# Tuning an antibody against a fungal carrier domain

The target is the carrier domain of the hydroxamate-type ferrichrome siderophore peptide synthetase from Schizosaccharomyces pombe.

Target sequence: IHLNETEKILLEGFSKIICLPQDSVDISNNFFQLGMDSIRSIHLCSYLRNKGLNVSVSDILQHSSIEKLAHYLQYEK

Starting antibody Fv, with heavy (HC) and light (LC) chains each numbered sequentially: VH: QVQLVQSGAEVKKPGASVKVSCKASGYTFTKYYTHWVRQAPGQGLEWMGYISPIYDRTKYNEKFRGKATMTSDTSASTAYMELSSLRSDDTAVYYCARSDPVHYYFDYWGQGTTVTVSS VL: DIVMTQSPSTLSASVGDRVTITCKASQDIFNDLAWYQQKPGKAPKLLISDADKLQSGVPSRFSGSGSGTEFTLTISSLQPDDFATYFCQQDFDVPLTFGQGTKLEIK

The two are predicted to dock like this:
């Protein structure tokens, strides 16, 4: 799978926060199926903001896959 | 004005292949996902997968991996699904349907293509 | 896979009745649920998205409610055009899954 820059940042952050290898993460699967929770959502949001993304915890919860969140951040927010 | 028009009904023998087309009009094909959903006679609906022209990606329901191959021709605004090694239990109506990239519910559907597999 | 279970499988009702169809998810899907109507020989038609958001052009007698694991579709006063099969669908996670359908019949 060829990832754009936003998707790479999301994959890196998600993999770090959830403690999964990047190559084991399917970008189409829902974050909560992969082990996300309320606390980790806050930490992920902080990580992504530190990388320069304009993201909120609400955005993460409402667009709960790497693929969906990346699209939202690039084209809809 | 949004429309998905599918290719016509097919009758096939076991072991053959079939390729169903789904031509989009009235919207920018590359800005939406095209999904494939099957309905066996008298049965419910099964999601088979999607193609994302935006990201040049395909996602398959694992149940249909190896059975279905989804492609698109963006210049023709057309999605395709090929079913290989047909068996009688592949007899169904196959629909294409559209979703936006972040909400996977289907606001527009093709009319359906009946594929009948019989010896 | 998230299993979507509808009840009842078949519902007999008269014009003017209030009918309710239930959809139960095998896990929390938040509000990621859509309802479709399907008439014989036709493609499904989207009625409701996000559990309770009525689609444009759908009569206001249709409504959806619920969150988490239990959802309902209600038709407040059944019309002749409403006799059809109804499906719920979760869009929380891939693979996307549908309920088995509820056939709404006259009488």
């Amino acid at each position: 799978i060829h990832l754009n820059e936003t998707e790479k940042i999301l994959l890196e952050g998600f993999s770090k926060i959830i403690c999964l290898p990047q190559d084991s993460v399917d970008i189409s699967n829902n974050f909560f199926q992969l082990g996300m929770d309320s606390i980790r959502s806050i930490h992920l949001c902080s990580y992504l903001r530190n990388k320069g993304l304009n993201v909120s915890v609400s955005d993460i919860l409402q667009h709960s896959s790497i693929e969906k969140l990346a699209h939202y951040l690039q084209y809809e927010k | 004005q949004v429309q998905l028009v599918q290719s016509g009904a097919e009758v096939k023998k076991p072991g053959a292949s079939v390729k169903v087309s789904c031509k989009a009009s009235g919207y920018t094909f590359t800005k939406y996902y095209t999904h494939w959903v099957r309905q066996a006679p008298g049965q419910g609906l099964e999601w088979m997968g999607y193609i994302s022209p935006i990201y040049d990606r395909t996602k398959y329901n694992e149940k249909f991996r190896g059975k279905a191959t989804m492609t698109s021709d963006t210049s023709a605004s057309t999605a395709y699904m090929e079913l290989s090694s047909l068996r009688s239990d592949d007899t169904a109506v196959y629909y294409c349907a559209r979703s936006d990239p972040v909400h996977y519910y289907f606001d527009y559907w093709g009319q359906g293509t009946t594929v009948t597999v019989s010896s | 896979d998230i299993v979507m279970t509808q009840s009842p499988s078949t519902l007999s009702a008269s014009v003017g009745d209030r009918v309710t169809i239930t959809c139960k998810a095998s896990q929390d899907i938040f509000n990621d649920l859509a309802w479709y109507q399907q008439k014989p020989g036709k493609a499904p038609k989207l009625l409701i998205s996000d559990a309770d958001k009525l689609q444009s052009g759908v009569p206001s007698r249709f409504s959806g409610s619920g969150s988490g694991t239990e959802f309902t579709l209600t038709i407040s006063s059944l019309q002749p055009d409403d006799f059809a099969t109804y499906f719920c669908q979760q869009d929380f996670d891939v693979p996307l899954t549908f309920g088995q359908g509820t056939k709404l019949e006259i009488k």

All structures and binding effects here are computed predictions that experiments would have to confirm.

## Mutant 1

HC Tyr55 packs and hydrogen-bonds with target His71, while LC Asp93 hydrogen-bonds to target Asn29, Gln33 and the Asn30 backbone. What do HC Tyr55Arg and LC Asp93Asn do?

The mutant is far inferior by the score. No reliable binding arrangement emerges, so contacts cannot explain why.

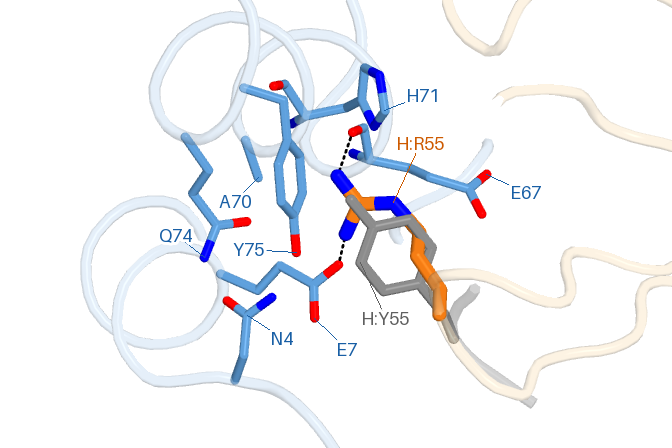
HC Tyr55Arg, with the old side chain gray, the new one orange, and target residues including Glu7, His71 and Tyr75 blue. Here and below, any dashes link polar atoms that lie close in one sampled model; the description keeps to bonds found in a majority of the models.

## Mutant 2

What if HC Tyr55Thr replaces that same ring, while HC Lys59Gln changes a residue salt-bridged to target Asp26?

By the score, this is far inferior to the start, and its placement is uncertain. Neutral glutamine cannot keep the salt bridge, which may contribute.

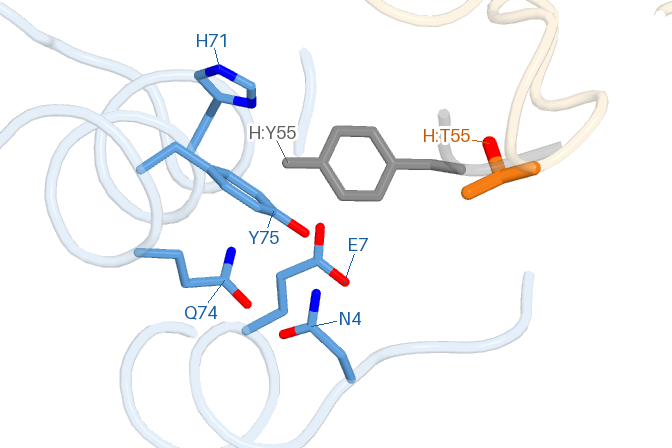
HC Tyr55Thr, laid onto the earlier design's pose, near target His71 and Tyr75.

## Mutant 3

HC Val102 rests against target Lys68 and His71. How does HC Val102Leu fare alongside LC Asp93Asn, at the site facing target Asn29, Asn30 and Gln33?

It is superior by the score, and both substitutions are carried forward. Leucine additionally reaches target Tyr72 and Glu76, while asparagine keeps the old contacts except the hydrogen bond to Gln33. Broader nonpolar packing may help, though neither substitution is tested alone.

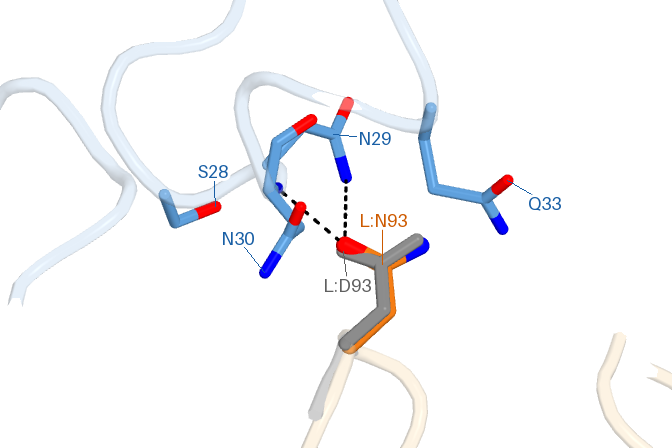
LC Asp93Asn beside target Asn29, Asn30 and Gln33.

## Mutant 4

HC Tyr50 hydrogen-bonds to target Glu67. HC Arg57 salt-bridges target Glu7 and Glu67 and contacts Ile1 and the His2 backbone. Can HC Tyr50Arg and HC Arg57Ser relocate the positive charge?

The result is far inferior by the score to the best design so far, with no dependable complex. The acidic patch probably needs its partner charge precisely placed.

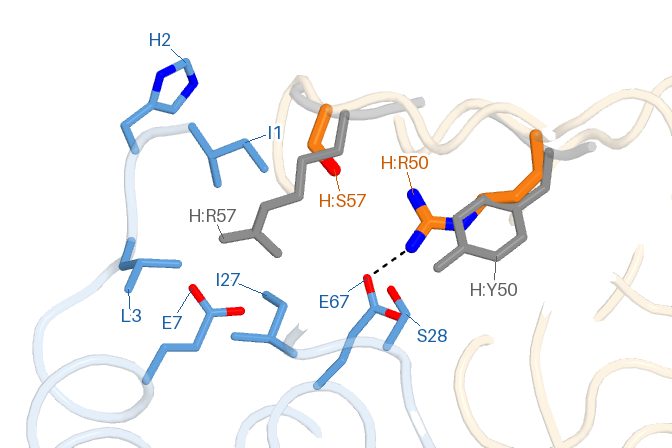
HC Tyr50Arg and HC Arg57Ser near target His2, Glu7 and Glu67.

## Mutant 5

HC Pro101 lies against target His71, and LC Phe92 meets target Asn30 through packing and a backbone hydrogen bond. What follows from HC Pro101Asn and LC Phe92Gln?

The score rates this mutant far inferior, and its docking is unresolved. Flexible polar residues may sacrifice both loop shape and packing.

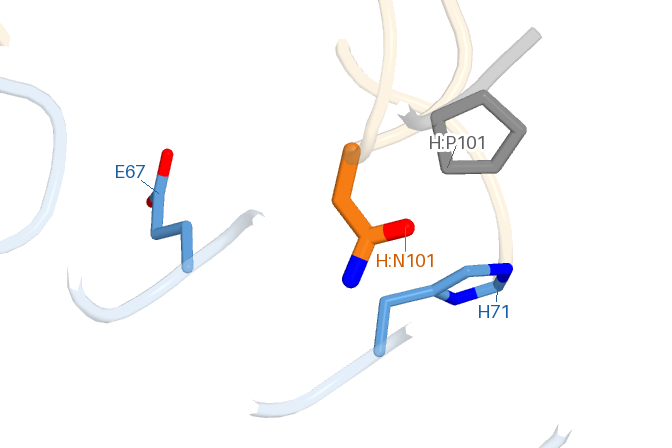
HC Pro101Asn near target Glu67 and His71.

## Mutant 6

HC Tyr33 only grazes target Glu67, whereas HC Leu102 nestles among target Lys68, His71, Tyr72 and Glu76. How do HC Tyr33Arg and HC Leu102Phe compare?

They are far inferior by the score and yield no trustworthy structure. The rigid ring may fit poorly against the helix, but the arginine could equally be responsible.

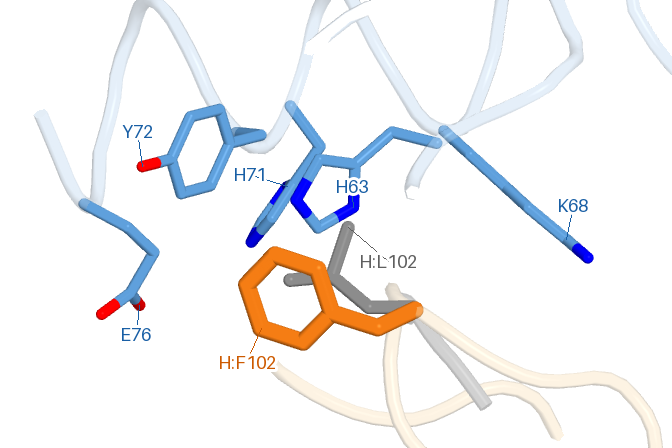
HC Leu102Phe among target Lys68, His71, Tyr72 and Glu76.

## Mutant 7

HC Lys59 now contacts target Ser28 as well as Asp26. What happens when HC Lys59Gln joins HC Leu102Glu, at the site spanning target Lys68 to Glu76?

This pair proves far inferior by the score, without a settled binding mode. Plausible costs are the missing Asp26 salt bridge and repulsion from Glu76.

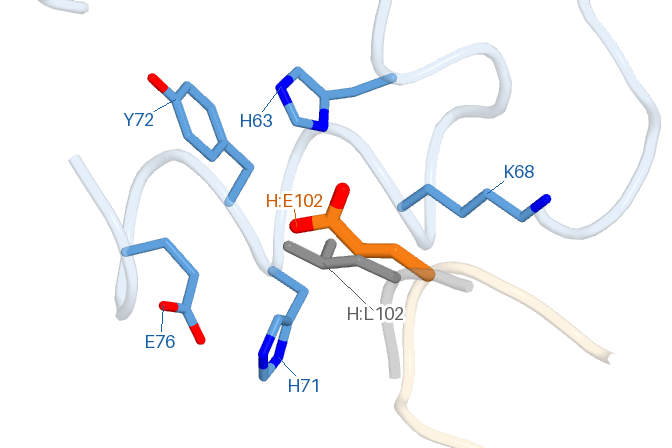
HC Leu102Glu near target Lys68, Tyr72 and Glu76.

## Mutant 8

HC Lys59 pairs with target Asp26, and LC Asn93 hydrogen-bonds to target Asn29 and the Asn30 backbone. Do the rings of HC Lys59His and LC Asn93Tyr suit this loop?

By the score, they are far inferior. Histidine retains target Ser28 but loses Asp26, and tyrosine packs without hydrogen bonding. LC Phe92 gains target Phe32, but HC Tyr104, LC Gln27 and LC Val94 lose contacts. Packing apparently cannot replace the polar pairings.

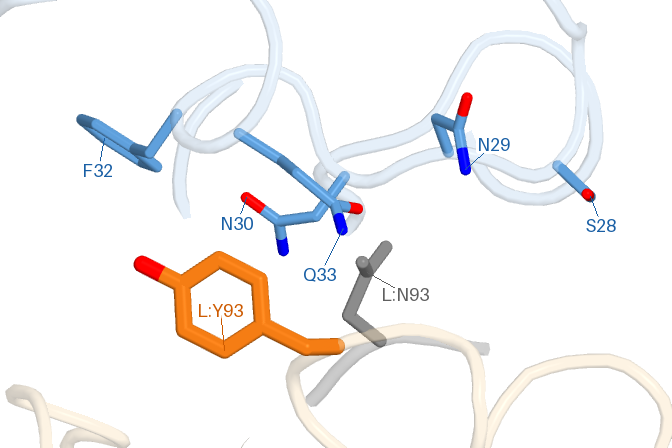
LC Asn93Tyr beside target Asn29, Asn30 and Gln33.

## Mutant 9

Neither HC Asp100 nor HC His103 consistently touches the target. Do HC Asp100Thr and HC His103Ala matter?

The mutant is superior by the score and becomes the best design so far. The new residues make no lasting contact either, leaving the gain unexplained. An effect on the shape of their loop, CDR-H3, is possible.

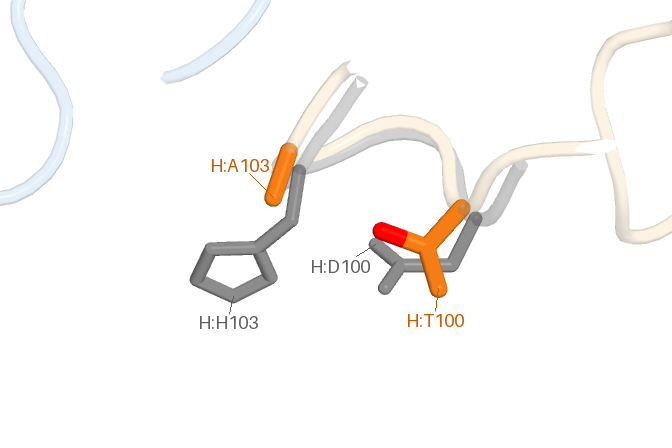
HC Asp100Thr and HC His103Ala, with no target residue close enough to draw.

## Mutant 10

HC Tyr50 bonds to target Glu67, and HC Leu102 lies along the same helix. What comes of HC Tyr50Thr with HC Leu102Gln?

The combination is inferior by the score. Glutamine hydrogen-bonds to target His63 and Lys68 but gives up His71 and Tyr72, while HC Ile54 picks up His71. Threonine falls short of Glu67. The new bonds seem not to repay these losses.

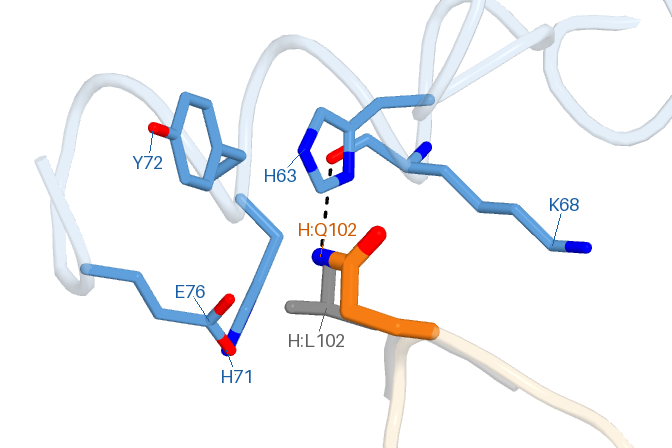
HC Leu102Gln among target His63, Lys68 and Glu76.

## Mutant 11

HC Tyr33 brushes target Glu67, and LC Val94 sits against target Ser28. What does trimming them through HC Tyr33Val and LC Val94Ala do?

It leaves the design far inferior by the score. Neither smaller residue holds a target contact, HC Tyr55 loses target Tyr75, and HC Tyr104 loses its Glu67 bond. The removed bulk may support the surrounding interface.

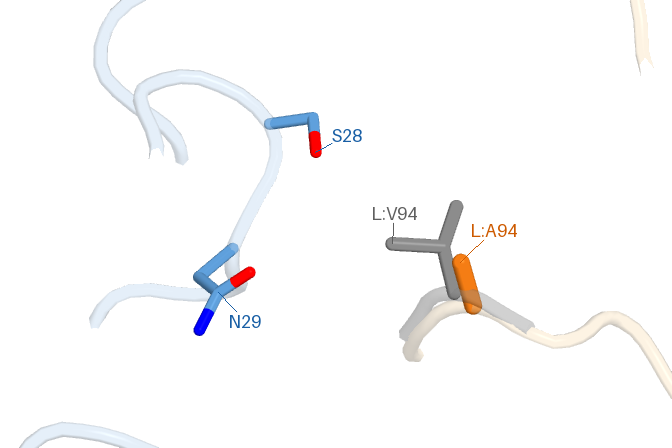
LC Val94Ala beside target Ser28 and Asn29.

## Mutant 12

HC Tyr55 contacts target His71 and Tyr75, while HC Tyr104 bonds to target Glu67 and leans on Lys68. How do HC Tyr55Gln and HC Tyr104Asp perform?

The score marks them as inferior. Glutamine now lies against Glu67 and aspartate salt-bridges Lys68, which apparently does not offset the lost tyrosine contacts.

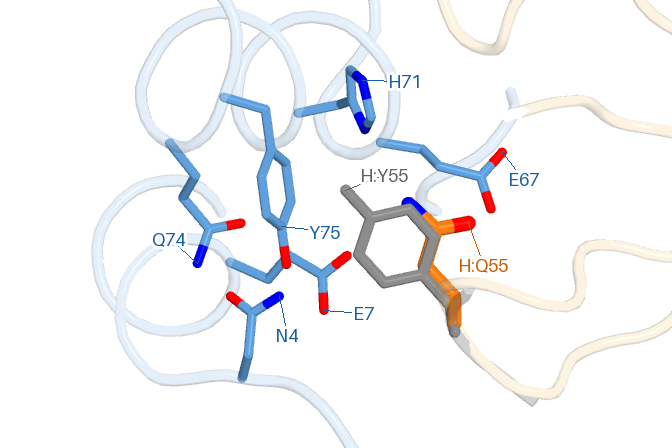
HC Tyr55Gln near target Glu67, His71 and Tyr75.

## Mutant 13

HC Arg57 bridges target Glu7 and Glu67, and LC Asn93 bonds to target Asn29 and Asn30. What about HC Arg57Asn with LC Asn93Trp?

This mutant is far inferior by the score and cannot be placed reliably. Losing the charge, swapping a compact amide for a bulky ring, or both could be the cause.

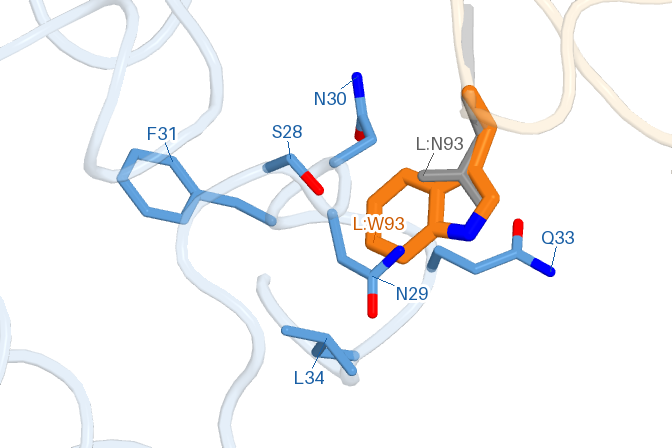
LC Asn93Trp, laid onto the earlier design's pose, near target Asn29, Asn30 and Gln33.

## Mutant 14

HC Ser52 has no regular target partner, while HC Tyr55 engages target His71 and Tyr75. Where do HC Ser52Asn and HC Tyr55Glu lead?

To a design that is superior by the score, so both are kept. Asparagine hydrogen-bonds to target Glu67, and glutamate to target Asn4, despite sitting near the like-charged Glu7. HC Tyr50 adds a bond to target Ser28 and packing against Glu67, while HC Tyr104 loses its Glu67 bond and LC Phe30 leaves target Phe32. The rearranged polar network probably outweighs these costs, though neither substitution can be credited alone.

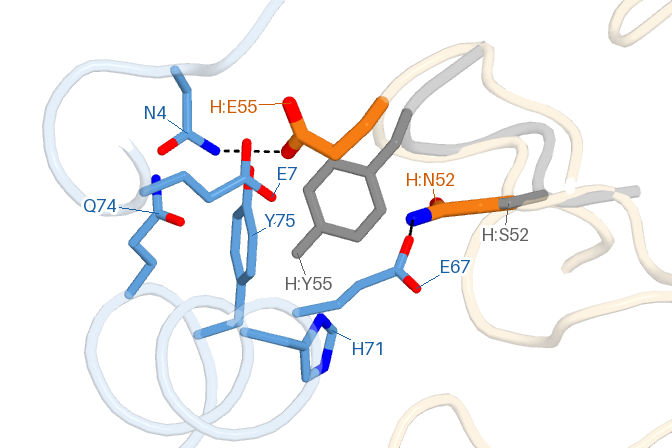
HC Ser52Asn and HC Tyr55Glu near target Asn4, Glu7 and Glu67.

## Mutant 15

HC Tyr50 now bonds to target Ser28 and Glu67, and HC Arg57 still bridges target Glu7 and Glu67. Can HC Tyr50His and HC Arg57Ser stand in?

By the score, they are far inferior to the best design so far. Histidine keeps the Glu67 bond and HC Tyr104 regains its own, but HC Asn52 loses that partner and serine makes no lasting contact. The lost salt bridges likely dominate, even though HC Glu55 no longer crowds Glu7.

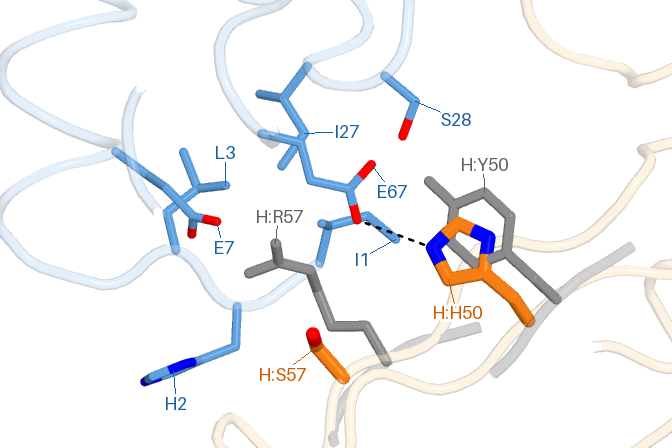
HC Tyr50His and HC Arg57Ser near target Glu7, Ser28 and Glu67.

## Mutant 16

HC Ile54 rests on target Tyr75, and HC Glu55 bonds to target Asn4 near Glu7. What is the effect of HC Ile54Thr and HC Glu55Trp?

The pair comes out inferior by the score. Threonine only skims Tyr75, and tryptophan touches Asn4 without a hydrogen bond. Relieving the charge repulsion seems insufficient compensation.

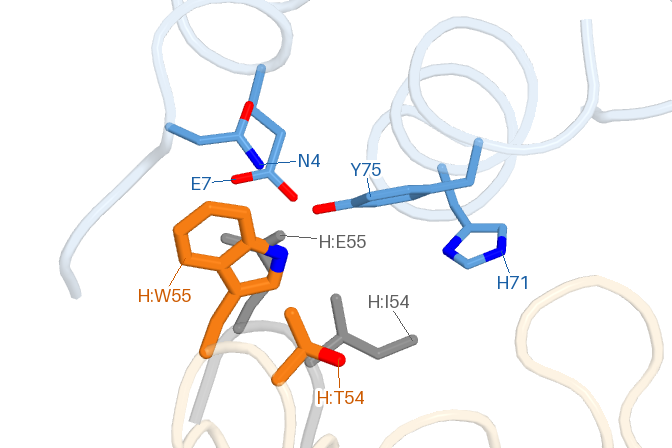
HC Ile54Thr and HC Glu55Trp near target Asn4, Glu7 and Tyr75.

## Mutant 17

LC Gln27 hydrogen-bonds to target Gln33, and LC Val94 abuts target Ser28. How do LC Gln27His and LC Val94Trp turn out?

They are far inferior by the score. Tryptophan bonds to the Ser28 backbone, and HC Lys59 and HC Leu102 gain hydrogen bonds. However, histidine loses Gln33, LC Asn93 loses target Asn29, and HC Tyr50 loses its Ser28 bond and its packing against target Glu67. The large ring may displace its neighbors.

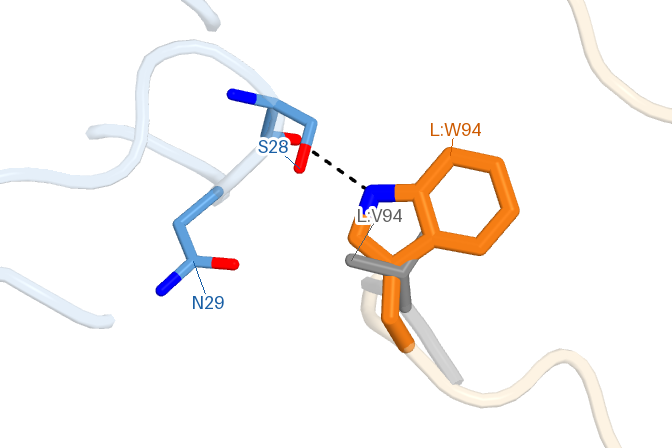
LC Val94Trp beside target Ser28 and Asn29.

## What this target wants

Mutant 14 is the overall best, far superior to the start by the score and with a confidently predicted interface. It carries HC Ser52Asn, Tyr55Glu, Asp100Thr, Val102Leu and His103Ala, plus LC Asp93Asn.

Final sequence: VH: QVQLVQSGAEVKKPGASVKVSCKASGYTFTKYYTHWVRQAPGQGLEWMGYINPIEDRTKYNEKFRGKATMTSDTSASTAYMELSSLRSDDTAVYYCARSTPLAYYFDYWGQGTTVTVSS VL: DIVMTQSPSTLSASVGDRVTITCKASQDIFNDLAWYQQKPGKAPKLLISDADKLQSGVPSRFSGSGSGTEFTLTISSLQPDDFATYFCQQDFNVPLTFGQGTKLEIK

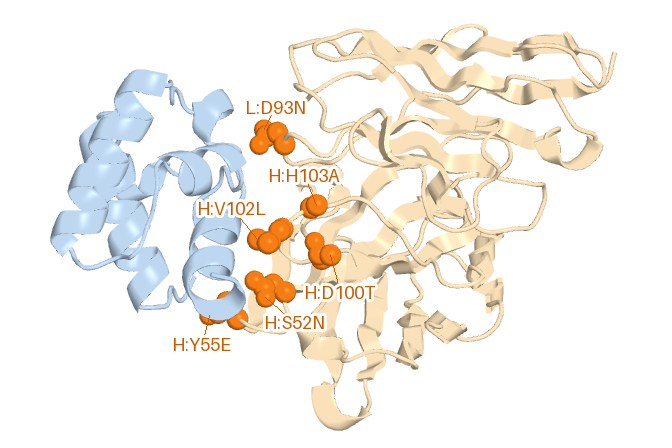
The final complex, with the target pale blue, the binder pale orange and side chains that differ from the start as orange spheres.

The predictions favor positive charges facing the target's acids: HC Arg57 for Glu7 and Glu67, and HC Lys59 for Asp26. They also favor hydrogen-bond donors around target Glu67, supplied by HC Tyr50 and HC Asn52. Alongside that asparagine, HC position 55 can trade its ring for a glutamate that bonds to target Asn4.

Along the target helix from Lys68 to Glu76, modelled binding rests on packing by HC Ile54, Pro101, Leu102 and Tyr104. The target stretch from Ser28 to Gln33 suits the amides of LC Gln27 and Asn93, with nonpolar LC Phe92 and Val94 alongside.

Because the substitutions come in pairs, individual rules remain tentative. Still, the predictions argue against removing those positive charges, replacing HC Tyr33 or Tyr50, making HC position 102 polar or aromatic, and putting large rings at LC positions 93 or 94.